Nanobody substitutions at an interface with ferric uptake regulation protein

The target was a bacterial ferric uptake regulation protein: METVEKLTKTLRSHGMKITPQRLMIFKILENNTSHPSAEDVYKKVKKIYPAVSFTTIYKTLETLKELGEVKELTIDEDRKHYDPNTNIHHHVICSACKKILDIFEDFSSHIQLPDFVNKDYTVTGFQISFYGTCKKCN

The starting nanobody, numbered sequentially along its chain, was: QVQLVESGGGLVQAGGSLRLSCAASRSMSTILRMGWYRQAPGKQRELVADILSRGWTGYADSVKGRFTIARDNAKNTAYLQMNSLKPEDTAVYYCNAFDRRGGGQELWGQGTQVTVSS

Folding the sequences together gives this model.
């Protein structure tokens, strides 16, 4: 995700109104590594702007996803998580508390592509999602 | 489409209790947020309480400690337990929900009257 300042300029140049609530959403996401859901962002914004609607939060996050400024993580079956780091990397999720951690290790030497994929595709990357239970939830 | 049906309103004496129910016509598995708003005559609609899909709850300061919101996903229903009711709680109470289907939809019930007599 771009900086809040650059993102704000880009969105305004496309005729979008930047409200205080939306600006706070961008600030929450900037350099965020906690992989928040719409619910997580809503709880934070509501503390400052009690009248904010959940619709505003959800629609803003979906707009940022459509613009390529955040990535939707499909690792949690129950809800969407958003990752402002759009570079390919890996994750681990706790099945109990749903906490998601980034994994930046390079697994290329540990992955062997099936022959038909090597033959028929120019592969540009892969993503690994690990599932388990963290020590706090054991 | 999901429909919201409210029930449980009525007339109650000050200090009394009511339980409001909001039934969703379909599974609540895609409903990320449910809440209750109220509107008294001549006033703006205000948020009373809400509950997120994982059970986080929020309350207006005027109702904290007296009202409790809950959701029962198995029954597709949200509840607002209202205790220690005051005349100033008199309003039309509206159920509200956010459904992630269709790219996100906000849904409203028709409202139920709560009247608290002194």
């Amino acid at each position: 995700m771009e900086t809040v300042e650059k993102l704000t300029k880009t969105l305004r140049s496309h005729g979008m109104k930047i409200t205080p609530q939306r600006l706070m959403i961008f600030k929450i996401l900037e350099n965020n590594t906690s992989h928040p859901s719409a619910e997580d962002v809503y709880k934070k914004v509501k503390k400052i702007y009690p009248a904010v609607s959940f619709t505003t939060i959800y629609k803003t996050l979906e707009t940022l996803k459509e613009l390529g400024e955040v990535k939707e993580l499909t690792i949690d079956e129950d809800r969407k998580h958003y990752d402002p780091n759009t570079n390919i990397h890996h994750h681990v999720i706790c099945s109990a508390c749903k906490k998601i951690l980034d994994i930046f290790e390079d697994f290329s030497s540990h992955i062997q592509l099936p022959d038909f994929v090597n033959k028929d595709y120019t592969v540009t990357g892969f993503q690994i999602s690990f599932y388990g239970t963290c020590k706090k939830c054991n | 489409q999901v429909q919201l049906v409210e029930s449980g309103g009525g007339l109650v004496q000050a200090g009394g209790s009511l339980r409001l129910s909001c039934a969703a016509s379909r599974s609540m598995s895609t409903i990320l947020r449910m809440g209750w708003y109220r509107q008294a005559p001549g006033k703006q609609r205000e948020l009373v309480a809400d509950i997120l899909s994982r059970g986080w709850t929020g309350y207006a300061d005027s109702v904290k400690g007296r009202f409790t919101i809950a959701r029962d996903n198995a029954k597709n229903t949200a509840y607002l337990q209202m205790n220690s009711l005051k005349p100033e709680d008199t309003a039309v109470y509206y159920c509200n929900a956010f459904d992630r289907r269709g790219g996100g939809q906000e849904l409203w019930g028709q409202g139920t009257q709560v009247t608290v007599s002194s």

All structures and outcomes described here were predicted by computation, not measured.

The first trial combined S53G and R54N in the nanobody's CDR2 loop, and the model judged the variant much less likely to bind. Ser53 had hydrogen-bonded to target Glu39 and Arg79, while Arg54 had formed a salt bridge with target Asp76. Glycine lacks the hydroxyl and asparagine the charge, so either loss could have mattered, but no reliable pose emerged to show new contacts. The starting design remained the template, the best design so far and the basis for the next trial.

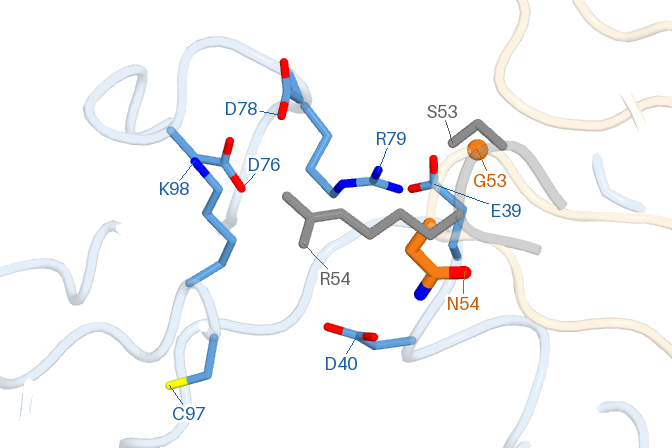
S53G and R54N, with old side chains in gray, new ones in orange, and target residues including Glu39, Asp76 and Arg79 in blue. In every panel, a dashed line is a polar contact in that particular model; only those that persist from model to model count as bonds in the text.

Trial 2 paired L52I with R54K and made predicted binding far less likely. Leu52 had rested against target Glu39, Tyr42 and Lys43, and the variant could not be placed with confidence. The substitutions preserved hydrophobicity and charge, which suggests that side-chain shape mattered at one or both positions.

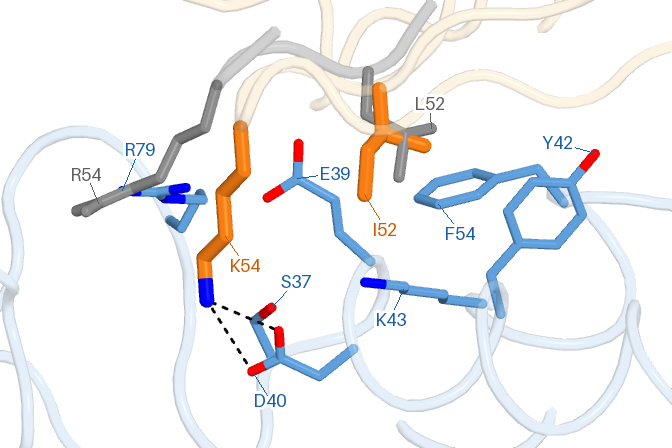
L52I and R54K near target Glu39, Tyr42, Lys43 and Arg79.

With L32Y in CDR1, trial 3 was much less likely to bind, by the model. Leu32 had lain against the rings of target Phe54 and Tyr58. A larger, stiffer tyrosine may not have fitted there, although the new pose was too uncertain to confirm this.

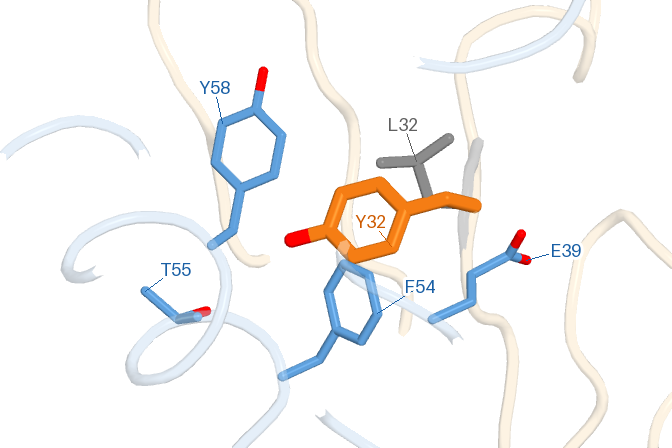
L32Y laid onto the template's pose, beside target Glu39, Phe54, Thr55 and Tyr58.

Trial 4 made L52V alone, and the computed likelihood of binding fell. Valine is shorter than leucine and branches closer to the backbone, so it probably could not fill the same space against target Glu39, Tyr42 and Lys43. The model found no dependable arrangement for the complex.

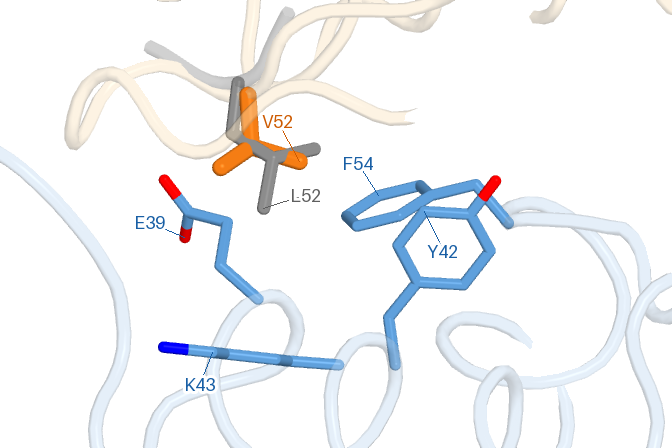
L52V with target Glu39, Tyr42, Lys43 and Phe54.

In trial 5, L32I, L52F and F98L gave a design that the model rated less likely to bind. Phe98, in CDR3, had contacted target Phe54, Thr55 and Tyr58, sharing the aromatic patch used by the binder's Leu32. All the replacements were hydrophobic, so that property alone seemed insufficient. Their contacts remained unresolved, and no single substitution could be blamed.

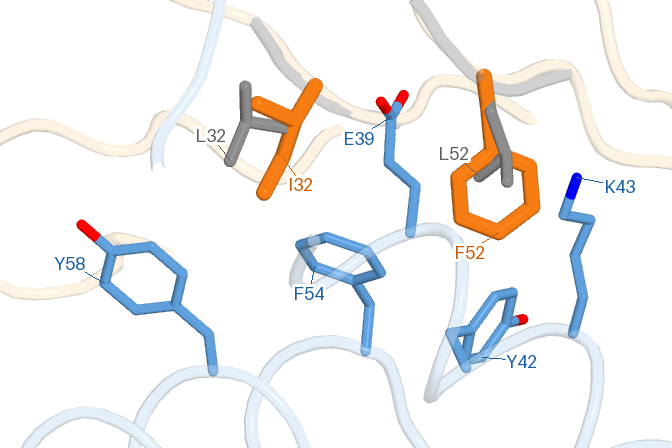
L32I and L52F laid onto the template's pose, among target Glu39, Tyr42, Phe54 and Tyr58.

Trial 6 introduced R33Y in CDR1 and was more likely to bind, by the model. Arg33 had pressed against target Tyr42 and Phe54 and hydrogen-bonded to the former. Tyr33 kept the packing without the bond, and an uncharged ring plausibly suited these aromatic neighbors better. Elsewhere, Leu52 reached target Phe54, Trp56 reached target Lys46, and Glu106 hydrogen-bonded to target Thr55, while Gly103 lost its backbone bond to target Lys59. This variant became the template.

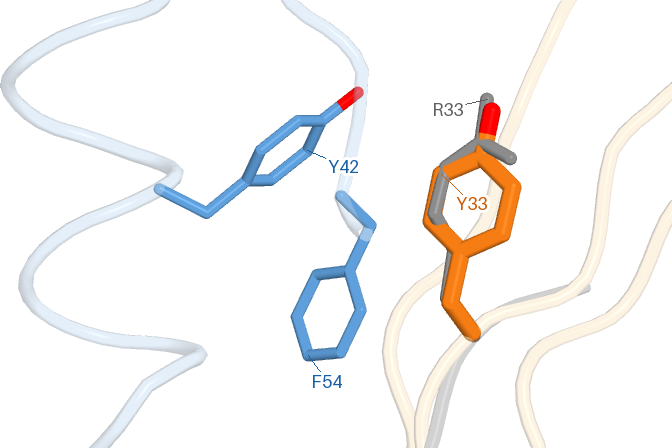
R33Y beside target Tyr42 and Phe54.

R54L, F98M and G103F came together in trial 7, for which binding was predicted to be far less likely. They removed the charge that had paired with target Asp76, took a ring away from target Phe54 and Tyr58, and added bulk where glycine had only grazed that tyrosine. Without a trustworthy pose, the cause stayed unclear.

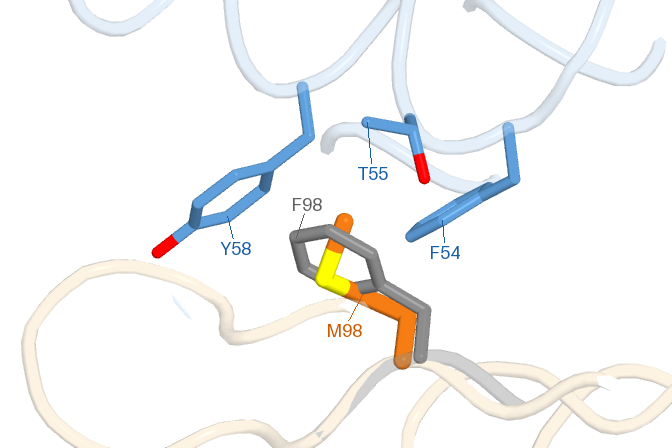
F98M with target Phe54, Thr55 and Tyr58.

Trial 8 combined L32I, L52F and F98M, and the model found it less likely to bind. Ile32 and Met98 kept their predecessors' partners, while Phe52 lost only target Lys43. Next door, however, Ser53 lost its hydrogen bonds to target Glu39 and Arg54 its salt bridge to target Asp76. The bulkier Phe52 may have displaced its loop, though the trial did not isolate it.

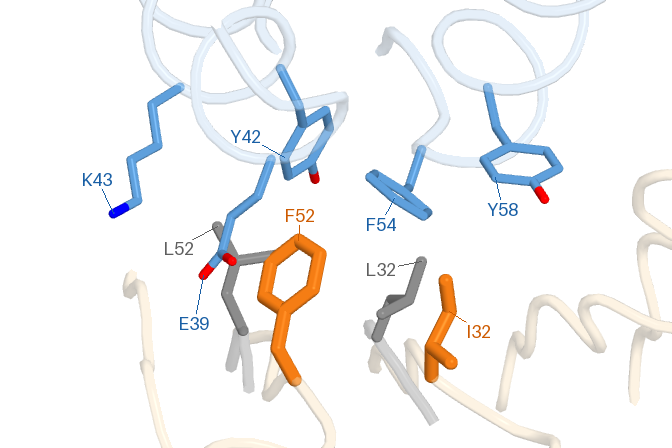
L32I and L52F among target Glu39, Tyr42, Lys43, Phe54 and Tyr58.

The single substitution of trial 9, F98W, sharply lowered the modelled likelihood of binding. Tryptophan still lay against target Phe54, Thr55 and Tyr58 and added a hydrogen bond to that threonine. The binder's Arg100 gained contact with target Asp78, including a bond to its backbone, while Leu32 left target Tyr58. These contacts did not explain so large a decline, and the template kept Phe98.

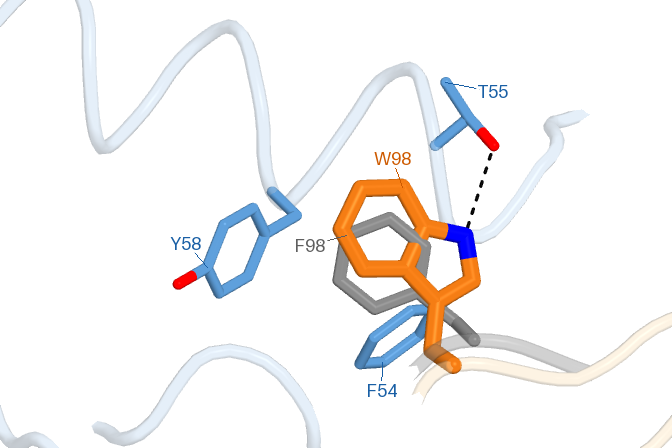
F98W beside target Phe54, Thr55 and Tyr58.

Trial 10, with F98L and G103I, was much less likely to bind according to the model. Leucine offered less flat surface than phenylalanine to target Phe54 and Tyr58, and isoleucine would restrict a loop that glycine had left flexible. Both explanations were tentative because the binder's placement was uncertain.

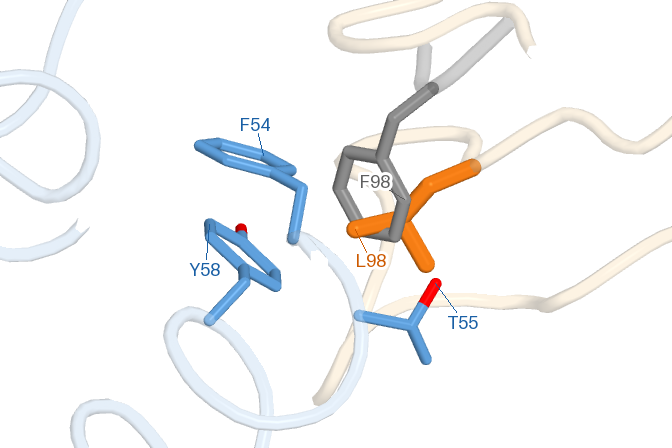
F98L with target Phe54, Thr55 and Tyr58.

Y33H and R100D, in trial 11, made predicted binding more likely. His33 kept a ring against target Tyr42 and Phe54 and added a hydrogen bond to the tyrosine. Arg100 had only brushed target Tyr58 and Asp78, whereas Asp100 packed against and hydrogen-bonded to target Tyr58 and formed a salt bridge with target Lys80. A carboxylate appeared well matched to this hydroxyl and positive charge, although either substitution could have driven the gain. Both entered the template.

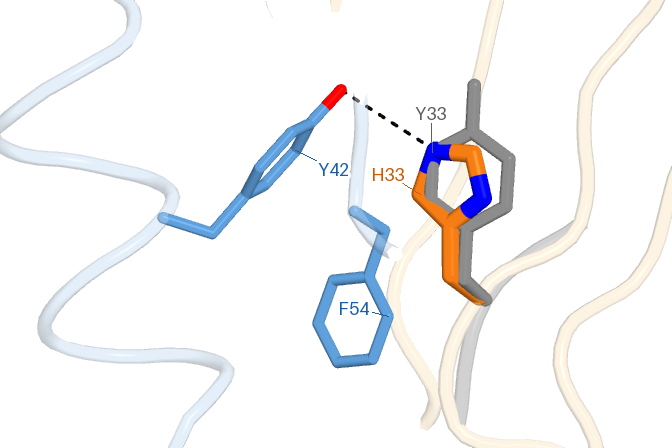
Y33H beside target Tyr42 and Phe54.

Trial 12 brought in F98Y, D100E and E106W, and the model considered binding far less likely. The substitutions added a hydroxyl at the target's aromatic patch, lengthened the acid facing target Lys80, and removed the carboxylate that had bonded to target Thr55. No credible pose showed which was at fault.

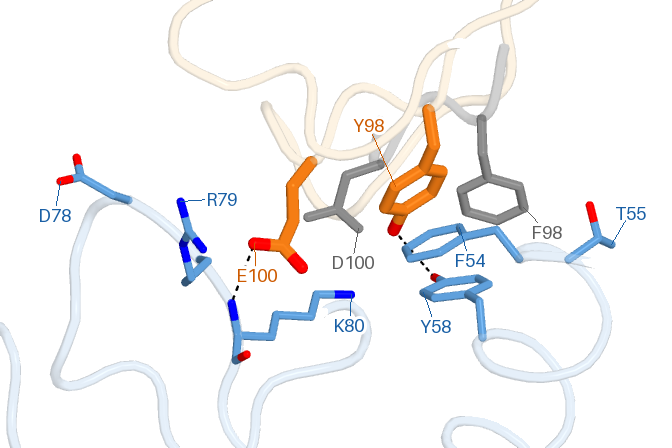
F98Y and D100E near target Phe54, Thr55, Tyr58 and Lys80.

For S53H, R54W and F98V in trial 13, the computed chance of binding dropped steeply. His53 made no stable contact where serine had bonded to target Glu39 and Arg79. Trp54 leaned on target Asp78 and Arg79 but could not form the old salt bridge. Val98 retained target Phe54 alone, losing target Thr55 and Tyr58. Both the polar and the aromatic parts of the interface had thinned.

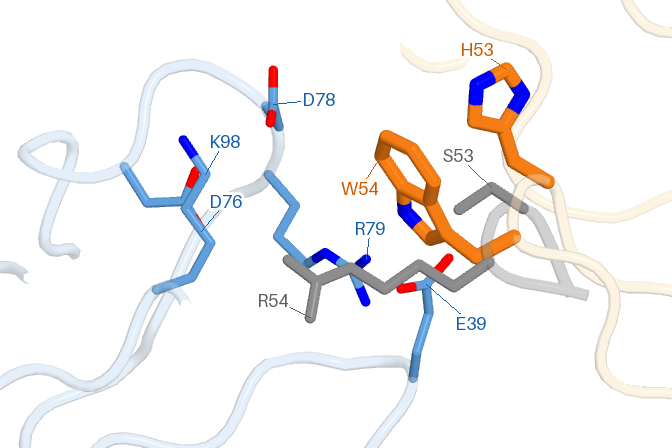
S53H and R54W near target Glu39, Asp76, Asp78 and Arg79.

Trial 14 paired D50N with D100E and was, by the model, about as likely to bind as the template, which was retained. Asn50 kept aspartate's hydrogen bond to target Tyr42 but not its salt bridge to target Lys46. Glu100 still bonded to target Tyr58 and touched target Lys80 without bridging to it, and His33 lost its bond to target Tyr42. Those salt bridges therefore seemed dispensable, and D100E looked an unlikely sole cause of the decline in trial 12.

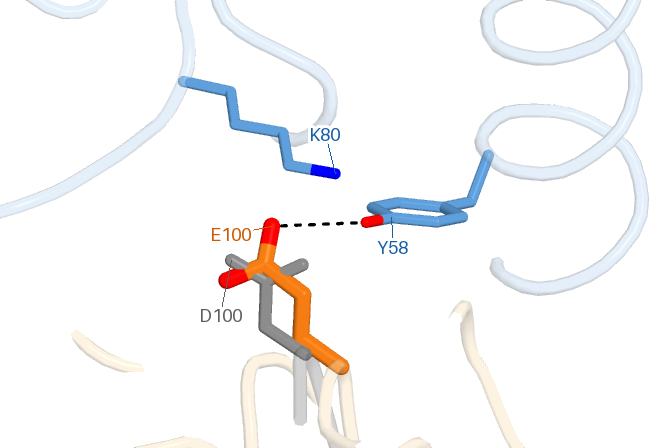
D100E with target Tyr58 and Lys80.

In trial 15, G103P and G104S left the nanobody less likely to bind, by the model. These CDR3 glycines had been at the fringe of the interface, and their replacements made no lasting contact. Elsewhere, Leu32 shifted from target Tyr58 to target Glu39, His33 lost its bond to target Tyr42, and Asp50 lost its bridge to target Lys46, although Asp100 gained contact with target Lys80. A less flexible loop may have altered how the whole binder sat.

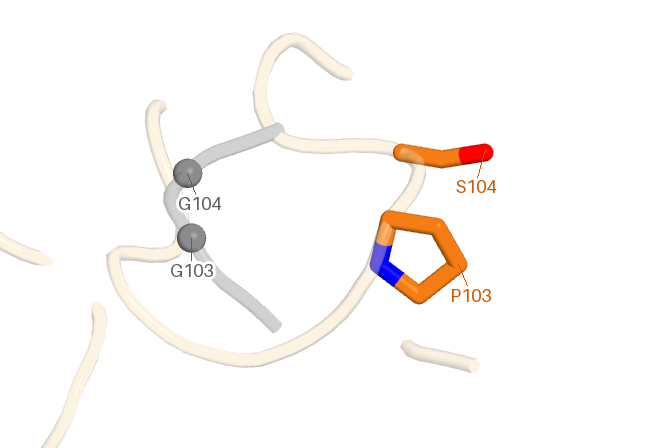
G103P and G104S, with the template laid onto the new pose and no target residue close enough to draw.

Trial 16 combined L32I, H33Q and D100R, and predicted binding became much less likely. Ile32 exchanged target Tyr58 for target Glu39, Gln33 lost target Tyr42, and Arg100 gave up target Tyr58 and Lys80 to skim target Asp78 and Arg79. Leu52 and Ser53 also lost contacts. The result was consistent with a preference for a ring at binder position 33 and an acid at 100, without proving either.

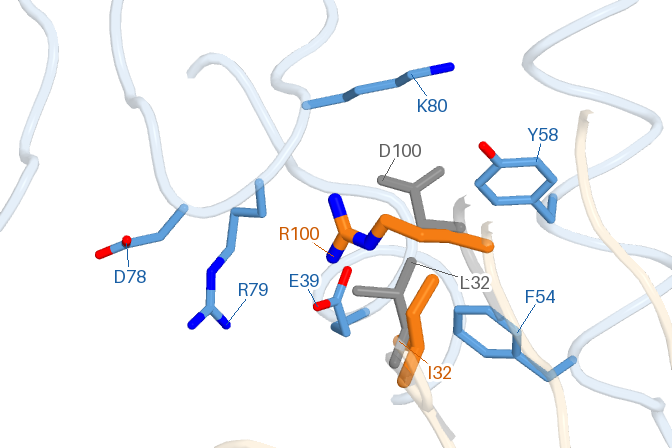
L32I and D100R near target Glu39, Phe54, Tyr58, Arg79 and Lys80.

With W56R and F98I, trial 17 was judged by the model far less likely to bind. Trp56 had lain along target Lys43 and Lys46, where arginine would risk charge repulsion, and isoleucine removed the ring facing target Phe54 and Tyr58. The prediction settled on no clear pose in which to check either idea.

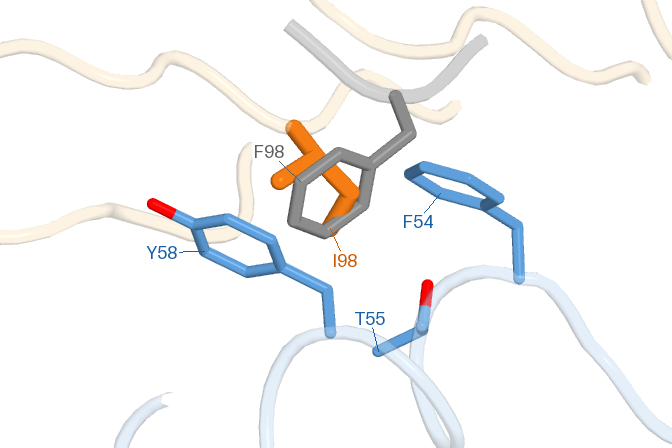
F98I with target Phe54, Thr55 and Tyr58.

Trial 18 made H33Y, G58N and F98W, and the model found it more likely to bind. Tyr33 packed against target Tyr42 and Phe54 without histidine's hydrogen bond, and the binder's Asn58 reached target Lys46, where glycine had made no steady contact. Trp98 covered target Phe54, Thr55 and Tyr58, bonded to the threonine and extended to target Lys59. Leu32 moved from target Tyr58 to target Glu39 and Arg79, Trp56 gained target Tyr42, and Asp50 and Asp100 lost their salt bridges. This variant became the template. It differed from that of trial 9 only by Asn58 and Asp100, so one or both apparently allowed tryptophan to be accommodated.

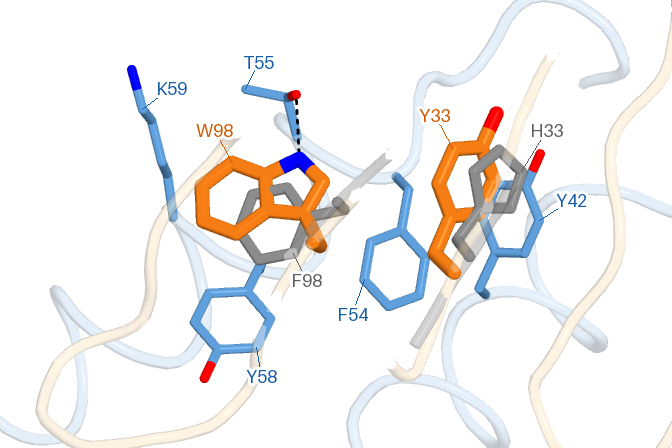
H33Y and F98W among target Tyr42, Phe54, Thr55, Tyr58 and Lys59.

The best design overall came from trial 18. It carried R33Y, G58N, F98W and R100D and was, by the model, far more likely to bind than the starting nanobody.

Its sequence was: QVQLVESGGGLVQAGGSLRLSCAASRSMSTILYMGWYRQAPGKQRELVADILSRGWTNYADSVKGRFTIARDNAKNTAYLQMNSLKPEDTAVYYCNAWDDRGGGQELWGQGTQVTVSS

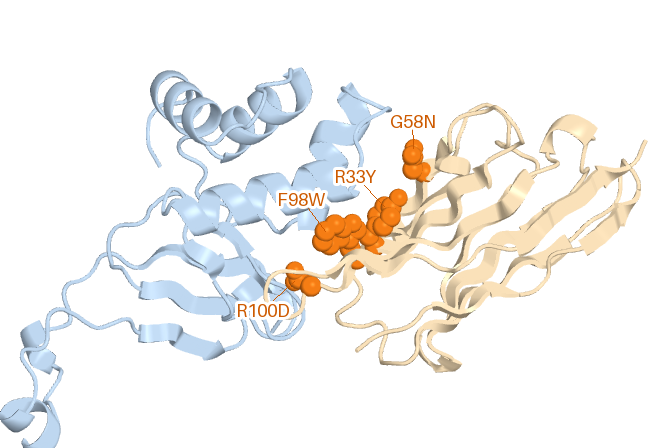
The final complex, with the target in pale blue, the binder in pale orange and side chains that differ from the start as orange spheres.

The predictions favored a binder that covered the target's aromatic surface of Tyr42, Phe54 and Tyr58 with rings of its own. That meant tyrosine or histidine at binder position 33, and phenylalanine at 98 or, in the company of Asn58 and Asp100, tryptophan. Leucines at 32 and 52 completed this packing, and Trp56 lay along target Lys43 and Lys46.

Around that core, the favored designs kept a small hydroxyl side chain at 53 for target Glu39 and Arg79, a hydrogen-bonding residue at 50 for target Tyr42, and Glu106 for target Thr55. The best also had an acid at 100 facing target Tyr58 and Lys80. Hydrogen bonds and fit appeared to count for more than salt bridges, which the final interface lacked. Arg54 stayed against target Arg79 despite their like charges, though it was never replaced on its own.

The predictions disfavored tyrosine at binder position 32 and valine at 52 as single substitutions. On the weaker evidence of combined substitutions, they also argued against nonaromatic residues at 98, positive charge at 56 or 100, replacement of Ser53 or Arg54, and loss of the flexible glycines at 103 and 104.